# Reshaping a minibinder against a four-helix bundle

The target is a four-helix bundle protein from Candidatus Peregrinibacteria, possibly one domain of a longer chain.

Target sequence: MTQNIIQDKSYTFGLQMVHLCRNIAEKNKEYILTRQLMKSGTSIGANVQEASEAQSRKDFISKLSISLKETKETEYWLRLIRDSNLASTPIMNGHIDLCNELKYLLIASIKTAKNNNK

Starting binder, 71 residues: DEEEEFEDMMLRRLRYLRRRAEASGGDEEELRSIRSDLESLAILQRHFGDEDDEQSKEIKALLREVKRKLS

Folding the sequences together gives this model.
Amino acid sequence: MTQNIIQDKSYTFGLQMVHLCRNIAEKNKEYILTRQLMKSGTSIGANVQEASEAQSRKDFISKLSISLKETKETEYWLRLIRDSNLASTPIMNGHIDLCNELKYLLIASIKTAKNNNK
Amino acid sequence: DEEEEFEDMMLRRLRYLRRRAEASGGDEEELRSIRSDLESLAILQRHFGDEDDEQSKEIKALLREVKRKLS
Repeated sequence: MTQNIIQDKSYTFGLQMVHLCRNIAEKNKEYILTRQLMKSGTSIGANVQEASEAQSRKDFISKLSISLKETKETEYWLRLIRDSNLASTPIMNGHIDLCNELKYLLIASIKTAKNNNK
Repeated sequence: DEEEEFEDMMLRRLRYLRRRAEASGGDEEELRSIRSDLESLAILQRHFGDEDDEQSKEIKALLREVKRKLS
């Protein structure tokens, strides 16, 4: 149940990052920060998908931990874009909130997997 | 401070979802999207929040309202 929510939200978030990055690149002719955001933002869902195919709890935790690292990197790029005024602050704060929601979901899932581990 | 950051995020997300629900006008696709987002917040509140606080009560109340509109 929780893993399905993480899979769905991380995919939707990745799609939102594709659209955001495309919009910023077109409007500002900025391609360096947007490439970084695109890469990290879409990697979250890719690693969540790999976790869903894990064949051990240890592998599952490892893949989700990579997603968590990508989520933290993505937050950094979102804040940098916001603070450099490449997109409106309310729009960027919305994306940062969704990114942080994913962060907390991943933390919760990793903690649960570790606590159930023998 | 991460606890304050979590609580602020939850407050902003819940306020936004309340506004979306009020504006939905019975649109089933929008209501299903709101329900999914509320279920995510309920998971977070269970793991990181206080079960008896006002946010927990608001999440449950808004979920009931959205589910009723979808039935």

The target's site lies along helices, with a largely hydrophobic patch (I5, Y104, L105, I107, A108) beside charged K9, D97 and E101. The binder meets it with helix 1 (including positions 5, 6, 9, 12 and 13) and helix 2 (37, 40, 43, 44, 47 and 48). All structures and outcomes here are computed, and no binding is measured.

Each trial mutates the current lead, initially the starting binder.

## Trial 1: E5Y/S40E/F48A

Does E5Y/S40E/F48A show enhanced predicted affinity over the current lead?

Result: No, greatly diminished. The binder gives up E5's salt bridge to target R79, S40's hydrogen bond to target E101, and the F48 ring that covers target Y104, I107 and A108. No reliable pose emerges to show which loss matters.

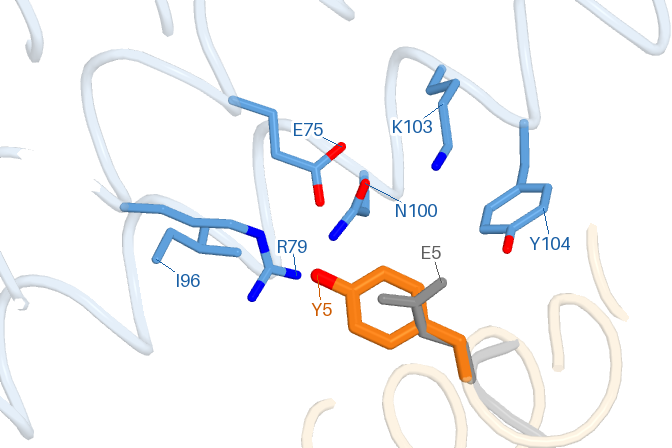
Binder E5Y overlaid on the earlier pose, old side chain gray and new orange, with target E75, R79, K103 and Y104 in blue. In every panel, a dashed line is a polar contact in that particular model; the text counts only contacts that most of the models share.

## Trial 2: F6W/H47K/F48Y

Is F6W/H47K/F48Y predicted to bind better than, worse than, or the same as the current lead?

Result: Far worse. Binder W6 still rests on target Y104, K47 adds a hydrogen bond to target T112, and Y48 bonds to the target backbone but leaves I107. Burying polar groups may cost more than these bonds repay.

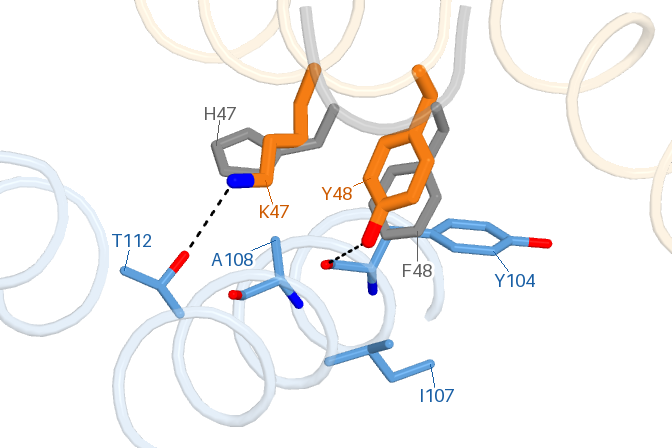
Binder F48Y and H47K with target Y104, I107, A108 and T112.

## Trial 3: E5M/I43T/H47M

Plainly, does E5M/I43T/H47M help or harm predicted binding?

Result: It harms it greatly. Binder I43 nestles against target T2, I5 and L105, whereas the smaller threonine only grazes T2. Binder M5 loses the salt bridge to target R79, while M47 stays on target A108. The losses may add up.

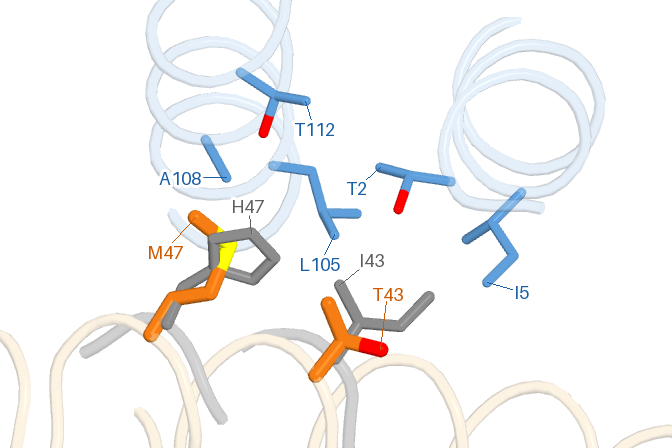
Binder I43T and H47M with target T2, I5, L105, A108 and T112.

## Trial 4: D8G/L11A/D37G

Is D8G/L11A/D37G a help, a hindrance, or neither for predicted binding?

Result: A help, and it becomes the current lead. Binder positions 8 and 11 make no lasting target contact, and D37G removes a salt bridge to target K9. Elsewhere, binder E5 now pairs with target K103, and R12 settles against target D97. Smaller side chains may let the helices adjust, though no single mutation can be credited.

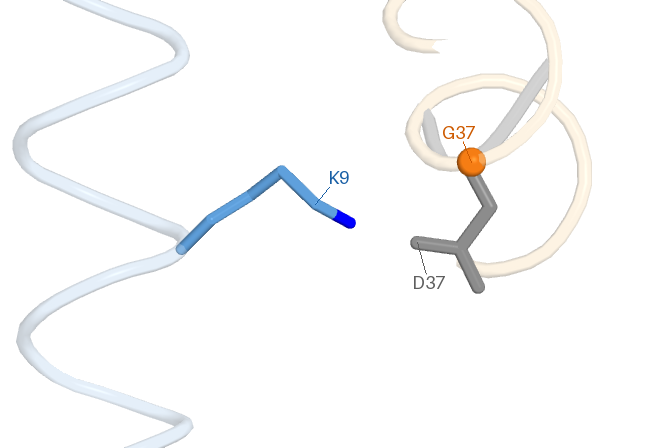
Binder D37G with target K9.

## Trial 5: S40Y/L44P/F48Y

Is predicted binding worse or better with S40Y/L44P/F48Y?

Result: Far worse, with no dependable pose. In the current lead, binder L44 lies against target E101, Y104 and L105. Proline probably disrupts helix 2 there, while tyrosine may crowd position 40 and adds polarity at 48.

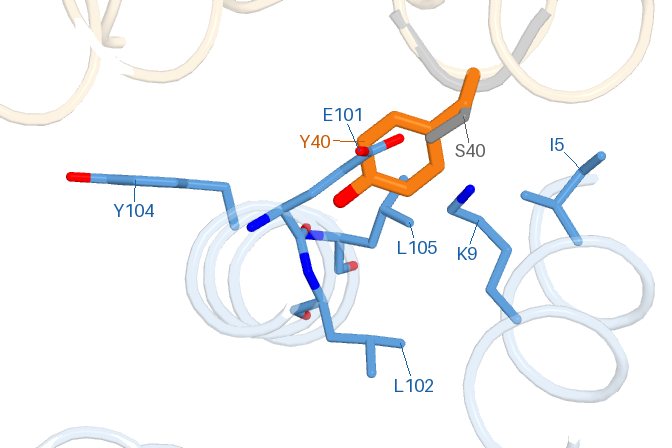
Binder S40Y overlaid on the earlier pose, with target I5, K9, E101 and L105.

## Trial 6: E5D/F6Y/M9F

Does E5D/F6Y/M9F tighten or loosen the modelled complex?

Result: Neither; it is about unchanged. Binder F9 keeps methionine's target partners, D97, N100, E101 and Y104. New hydrogen bonds join binder Y6 to target Y104, and binder S36 and S40 to target K9. Losing the salt bridge to target K103 and some packing by binder R12 and R13 may offset these gains. The mutations are not kept.

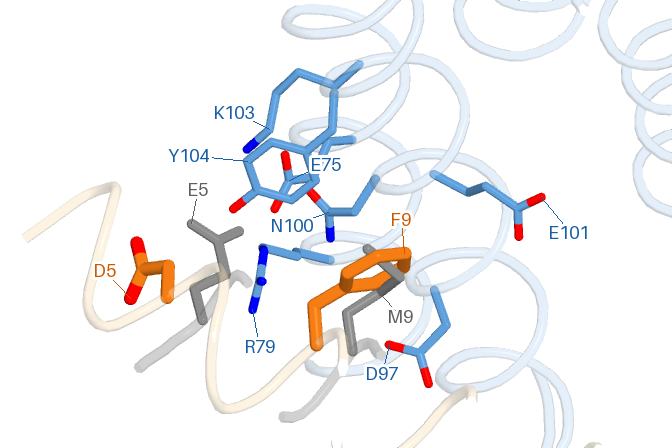
Binder M9F and E5D with target D97, N100, E101, K103 and Y104.

## Trial 7: S40V/H47E/K60R

Does S40V/H47E/K60R enhance predicted affinity over the current lead?

Result: No, it diminishes it. Binder V40 reaches target L105 but has no hydroxyl to bond with target E101, a plausible cost. Binder E47 still touches target A108, now placing a charge beside it, and position 60 in helix 3 stays off the interface.

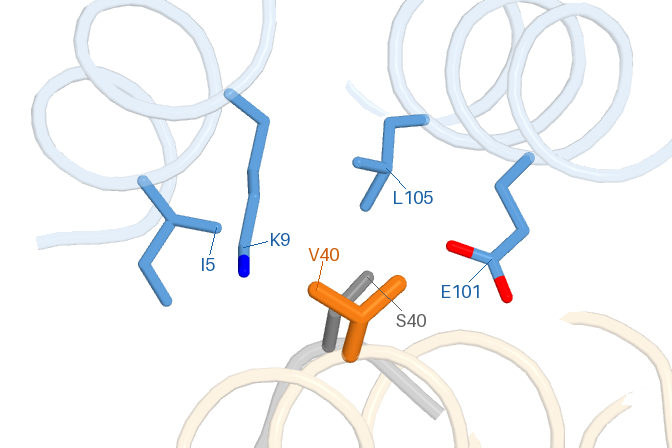
Binder S40V with target I5, K9, E101 and L105.

## Trial 8: M9D/E39D/L41V

Is predicted binding better, worse, or the same with M9D/E39D/L41V?

Result: Far worse, and the binder cannot be placed reliably. Binder E39 and L41 only brush the target in the current lead. M9D is the likelier cause, since it would put a negative charge beside target D97 and E101.

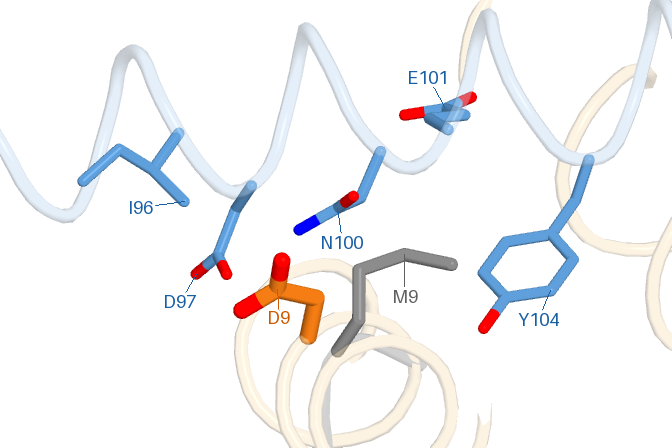
Binder M9D overlaid on the earlier pose, with target D97, N100, E101 and Y104.

## Trial 9: M9F/S40V/I43L

Does M9F/S40V/I43L help or harm modelled binding?

Result: It harms it. Binder F9 retains methionine's partners, but V40 again loses the hydrogen bond to target E101, and L43 keeps target T2 while leaving I5 and L105. The helix 2 changes look more costly than the new ring.

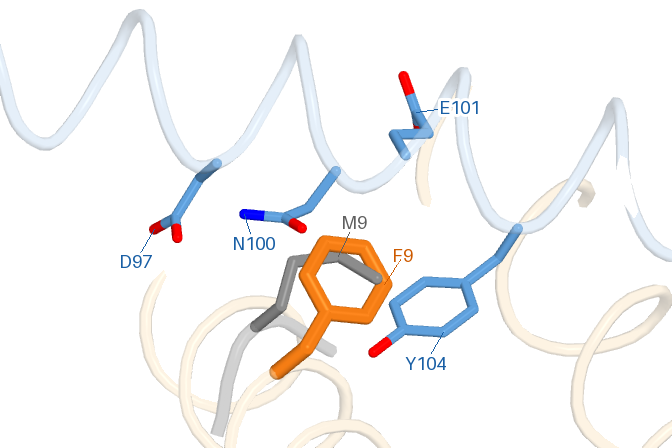
Binder M9F with target D97, N100, E101 and Y104.

## Trial 10: F6W/S40T/I43V

What is the verdict on F6W/S40T/I43V for predicted binding: a help, a hindrance, or neither?

Result: A large hindrance. Binder T40 loses the bond to target E101 despite having a hydroxyl, perhaps because its branch alters the fit. The shorter V43 only skims target T2, I5 and L105, while binder W6 remains on target Y104.

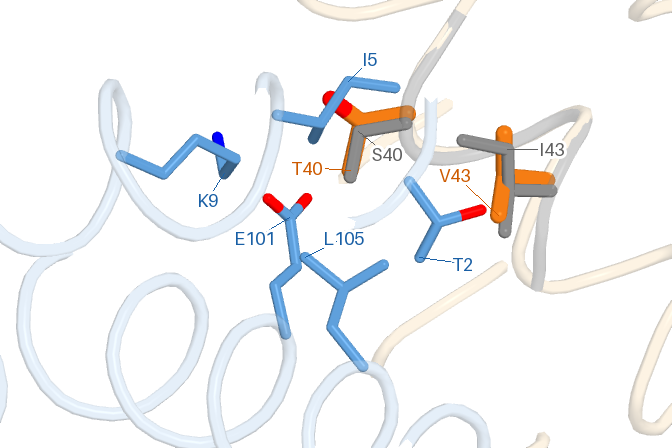
Binder S40T and I43V with target T2, I5, K9, E101 and L105.

## Trial 11: E5R/M9Q/L44F

Is binding expected to be worse or better with E5R/M9Q/L44F?

Result: Far worse. Without a trustworthy pose, the reasons are tentative: binder R5 may repel target K103, Q9 makes a packing position polar, and F44 may be too bulky against target Y104 and L105.

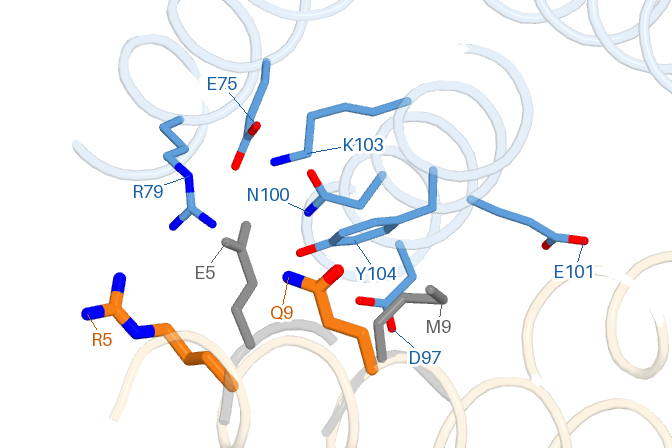
Binder M9Q and E5R overlaid on the earlier pose, with target D97, E101, K103 and Y104.

## Trial 12: E5A/F6Q/L44N

In the model, does E5A/F6Q/L44N tighten or loosen the complex?

Result: It loosens it greatly, leaving no clear pose. Binder F6 and L44 both lean on target Y104 in the current lead, and polar amides probably cover that ring poorly. Binder A5 also cannot pair with target K103.

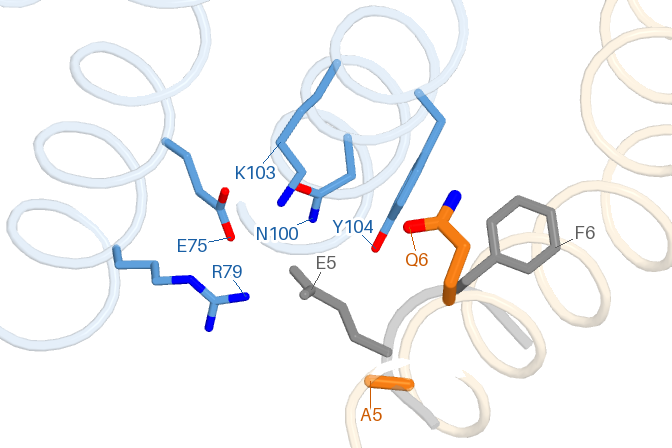
Binder E5A and F6Q overlaid on the earlier pose, with target E75, R79, K103 and Y104.

## Trial 13: E2K/M9L/I43T

Does E2K/M9L/I43T show enhanced computed affinity over the current lead?

Result: No, comparable, so the current lead stays. Binder position 2 remains peripheral, L9 holds target D97, N100 and Y104, and T43 retains target L105. I43T also appears in trial 3, so it is tolerated in this setting despite that earlier drop.

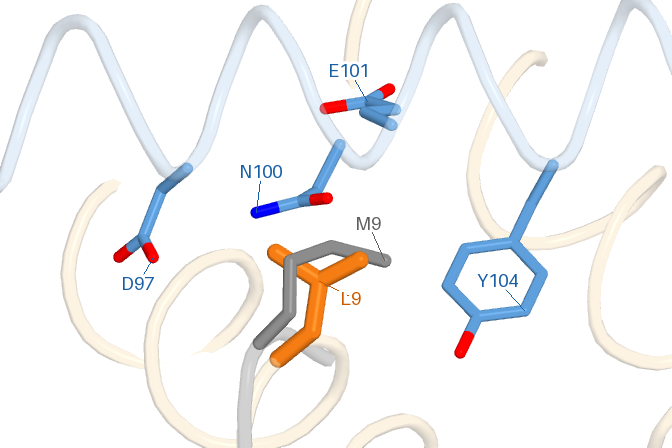
Binder M9L with target D97, N100, E101 and Y104.

## Trial 14: L17I/S40T/I43F

Does L17I/S40T/I43F leave predicted binding better, worse, or the same?

Result: Worse. Binder T40 touches target E101 without serine's hydrogen bond, and F43 trades target I5 for A108. Either could contribute, while binder position 17 has no stable target contact before or after.

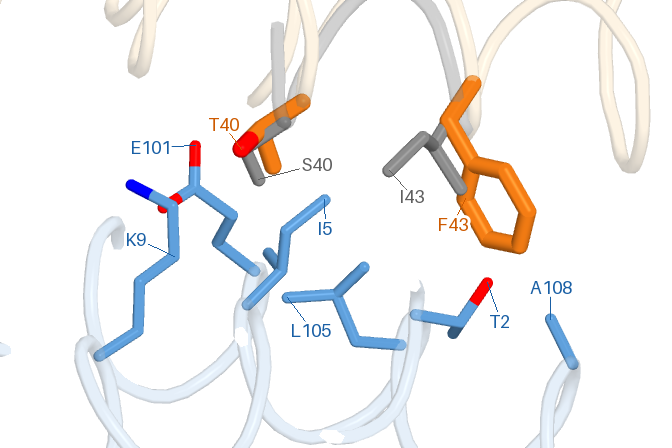
Binder S40T and I43F with target I5, K9, E101, L105 and A108.

## Trial 15: E5D/R12N/S40E

Is E5D/R12N/S40E predicted to help or harm binding?

Result: It harms it greatly. Binder N12 loses arginine's salt bridge to target D97, and D5 leaves target K103 for Y104. Binder E40 pairs with target K9, but the pose shifts and binder F6 comes off target Y104. Repulsion between E40 and target E101 may encourage the shift.

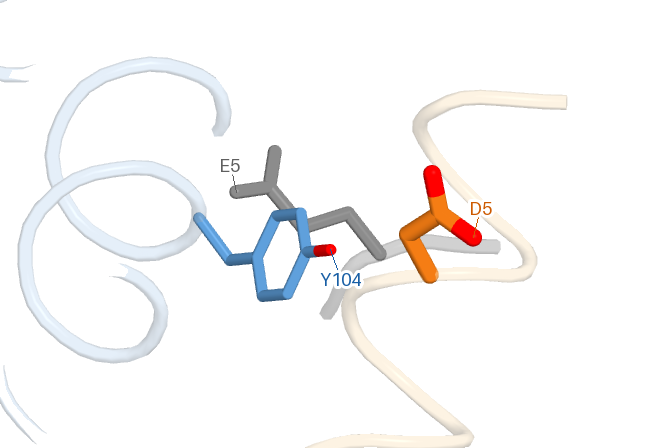
Binder E5D with target Y104, the old binder overlaid on the new pose.

## Trial 16: E2P/M9F/Q45T

For modelled binding, is E2P/M9F/Q45T a help, a hindrance, or neither?

Result: A help, and it becomes the current lead. Binder F9 covers the same target residues as methionine, and binder S36 and S40 gain hydrogen bonds to target K9. Neither P2 nor T45 makes lasting target contact. Trial 6 shows the same ring and bonds without a net gain, so contacts alone do not explain the improvement.

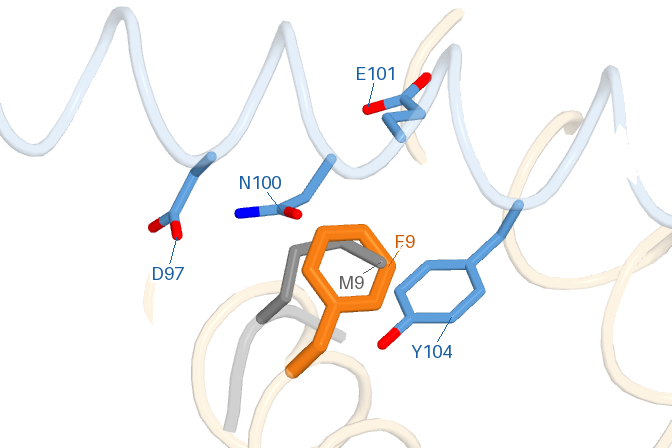
Binder M9F with target D97, N100, E101 and Y104.

## What this target wants from a binder

The best design combines D8G/L11A/D37G with E2P/M9F/Q45T. It is predicted to bind far better than the start, with a confidently modelled interface.

Final sequence: DPEEEFEGFMARRLRYLRRRAEASGGDEEELRSIRSGLESLAILTRHFGDEDDEQSKEIKALLREVKRKLS

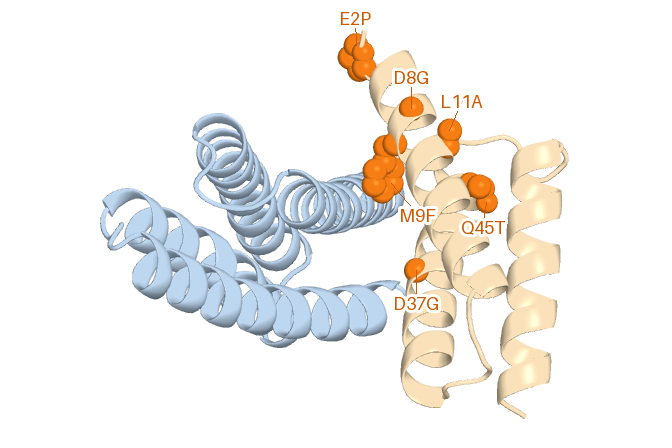
The final complex, with the target pale blue, the binder pale orange and side chains that differ from the start as orange spheres.

The predictions favor hydrophobic cover for the target's patch: binder F6 on Y104, I43 on I5 and L105, L44 on Y104 and L105, and F48 on I107, A108 and K111. Binder position 9 suits a sizeable nonpolar side chain, with phenylalanine in the best design and methionine or leucine tolerated.

They also favor well-placed polar partners: binder R12 and R13 for target D97 and E101, binder H47 for target T112, binder S36 for target K9, and a small serine at 40 linking target K9 and E101. The starting salt bridges from binder positions 5 and 37 appear dispensable.

The predictions disfavor replacing binder S40, as every variant that does so fares worse. They also argue against polar side chains at 9 or 44, proline at 44, and replacing F48. Since the mutations always come in groups, these preferences remain inferences.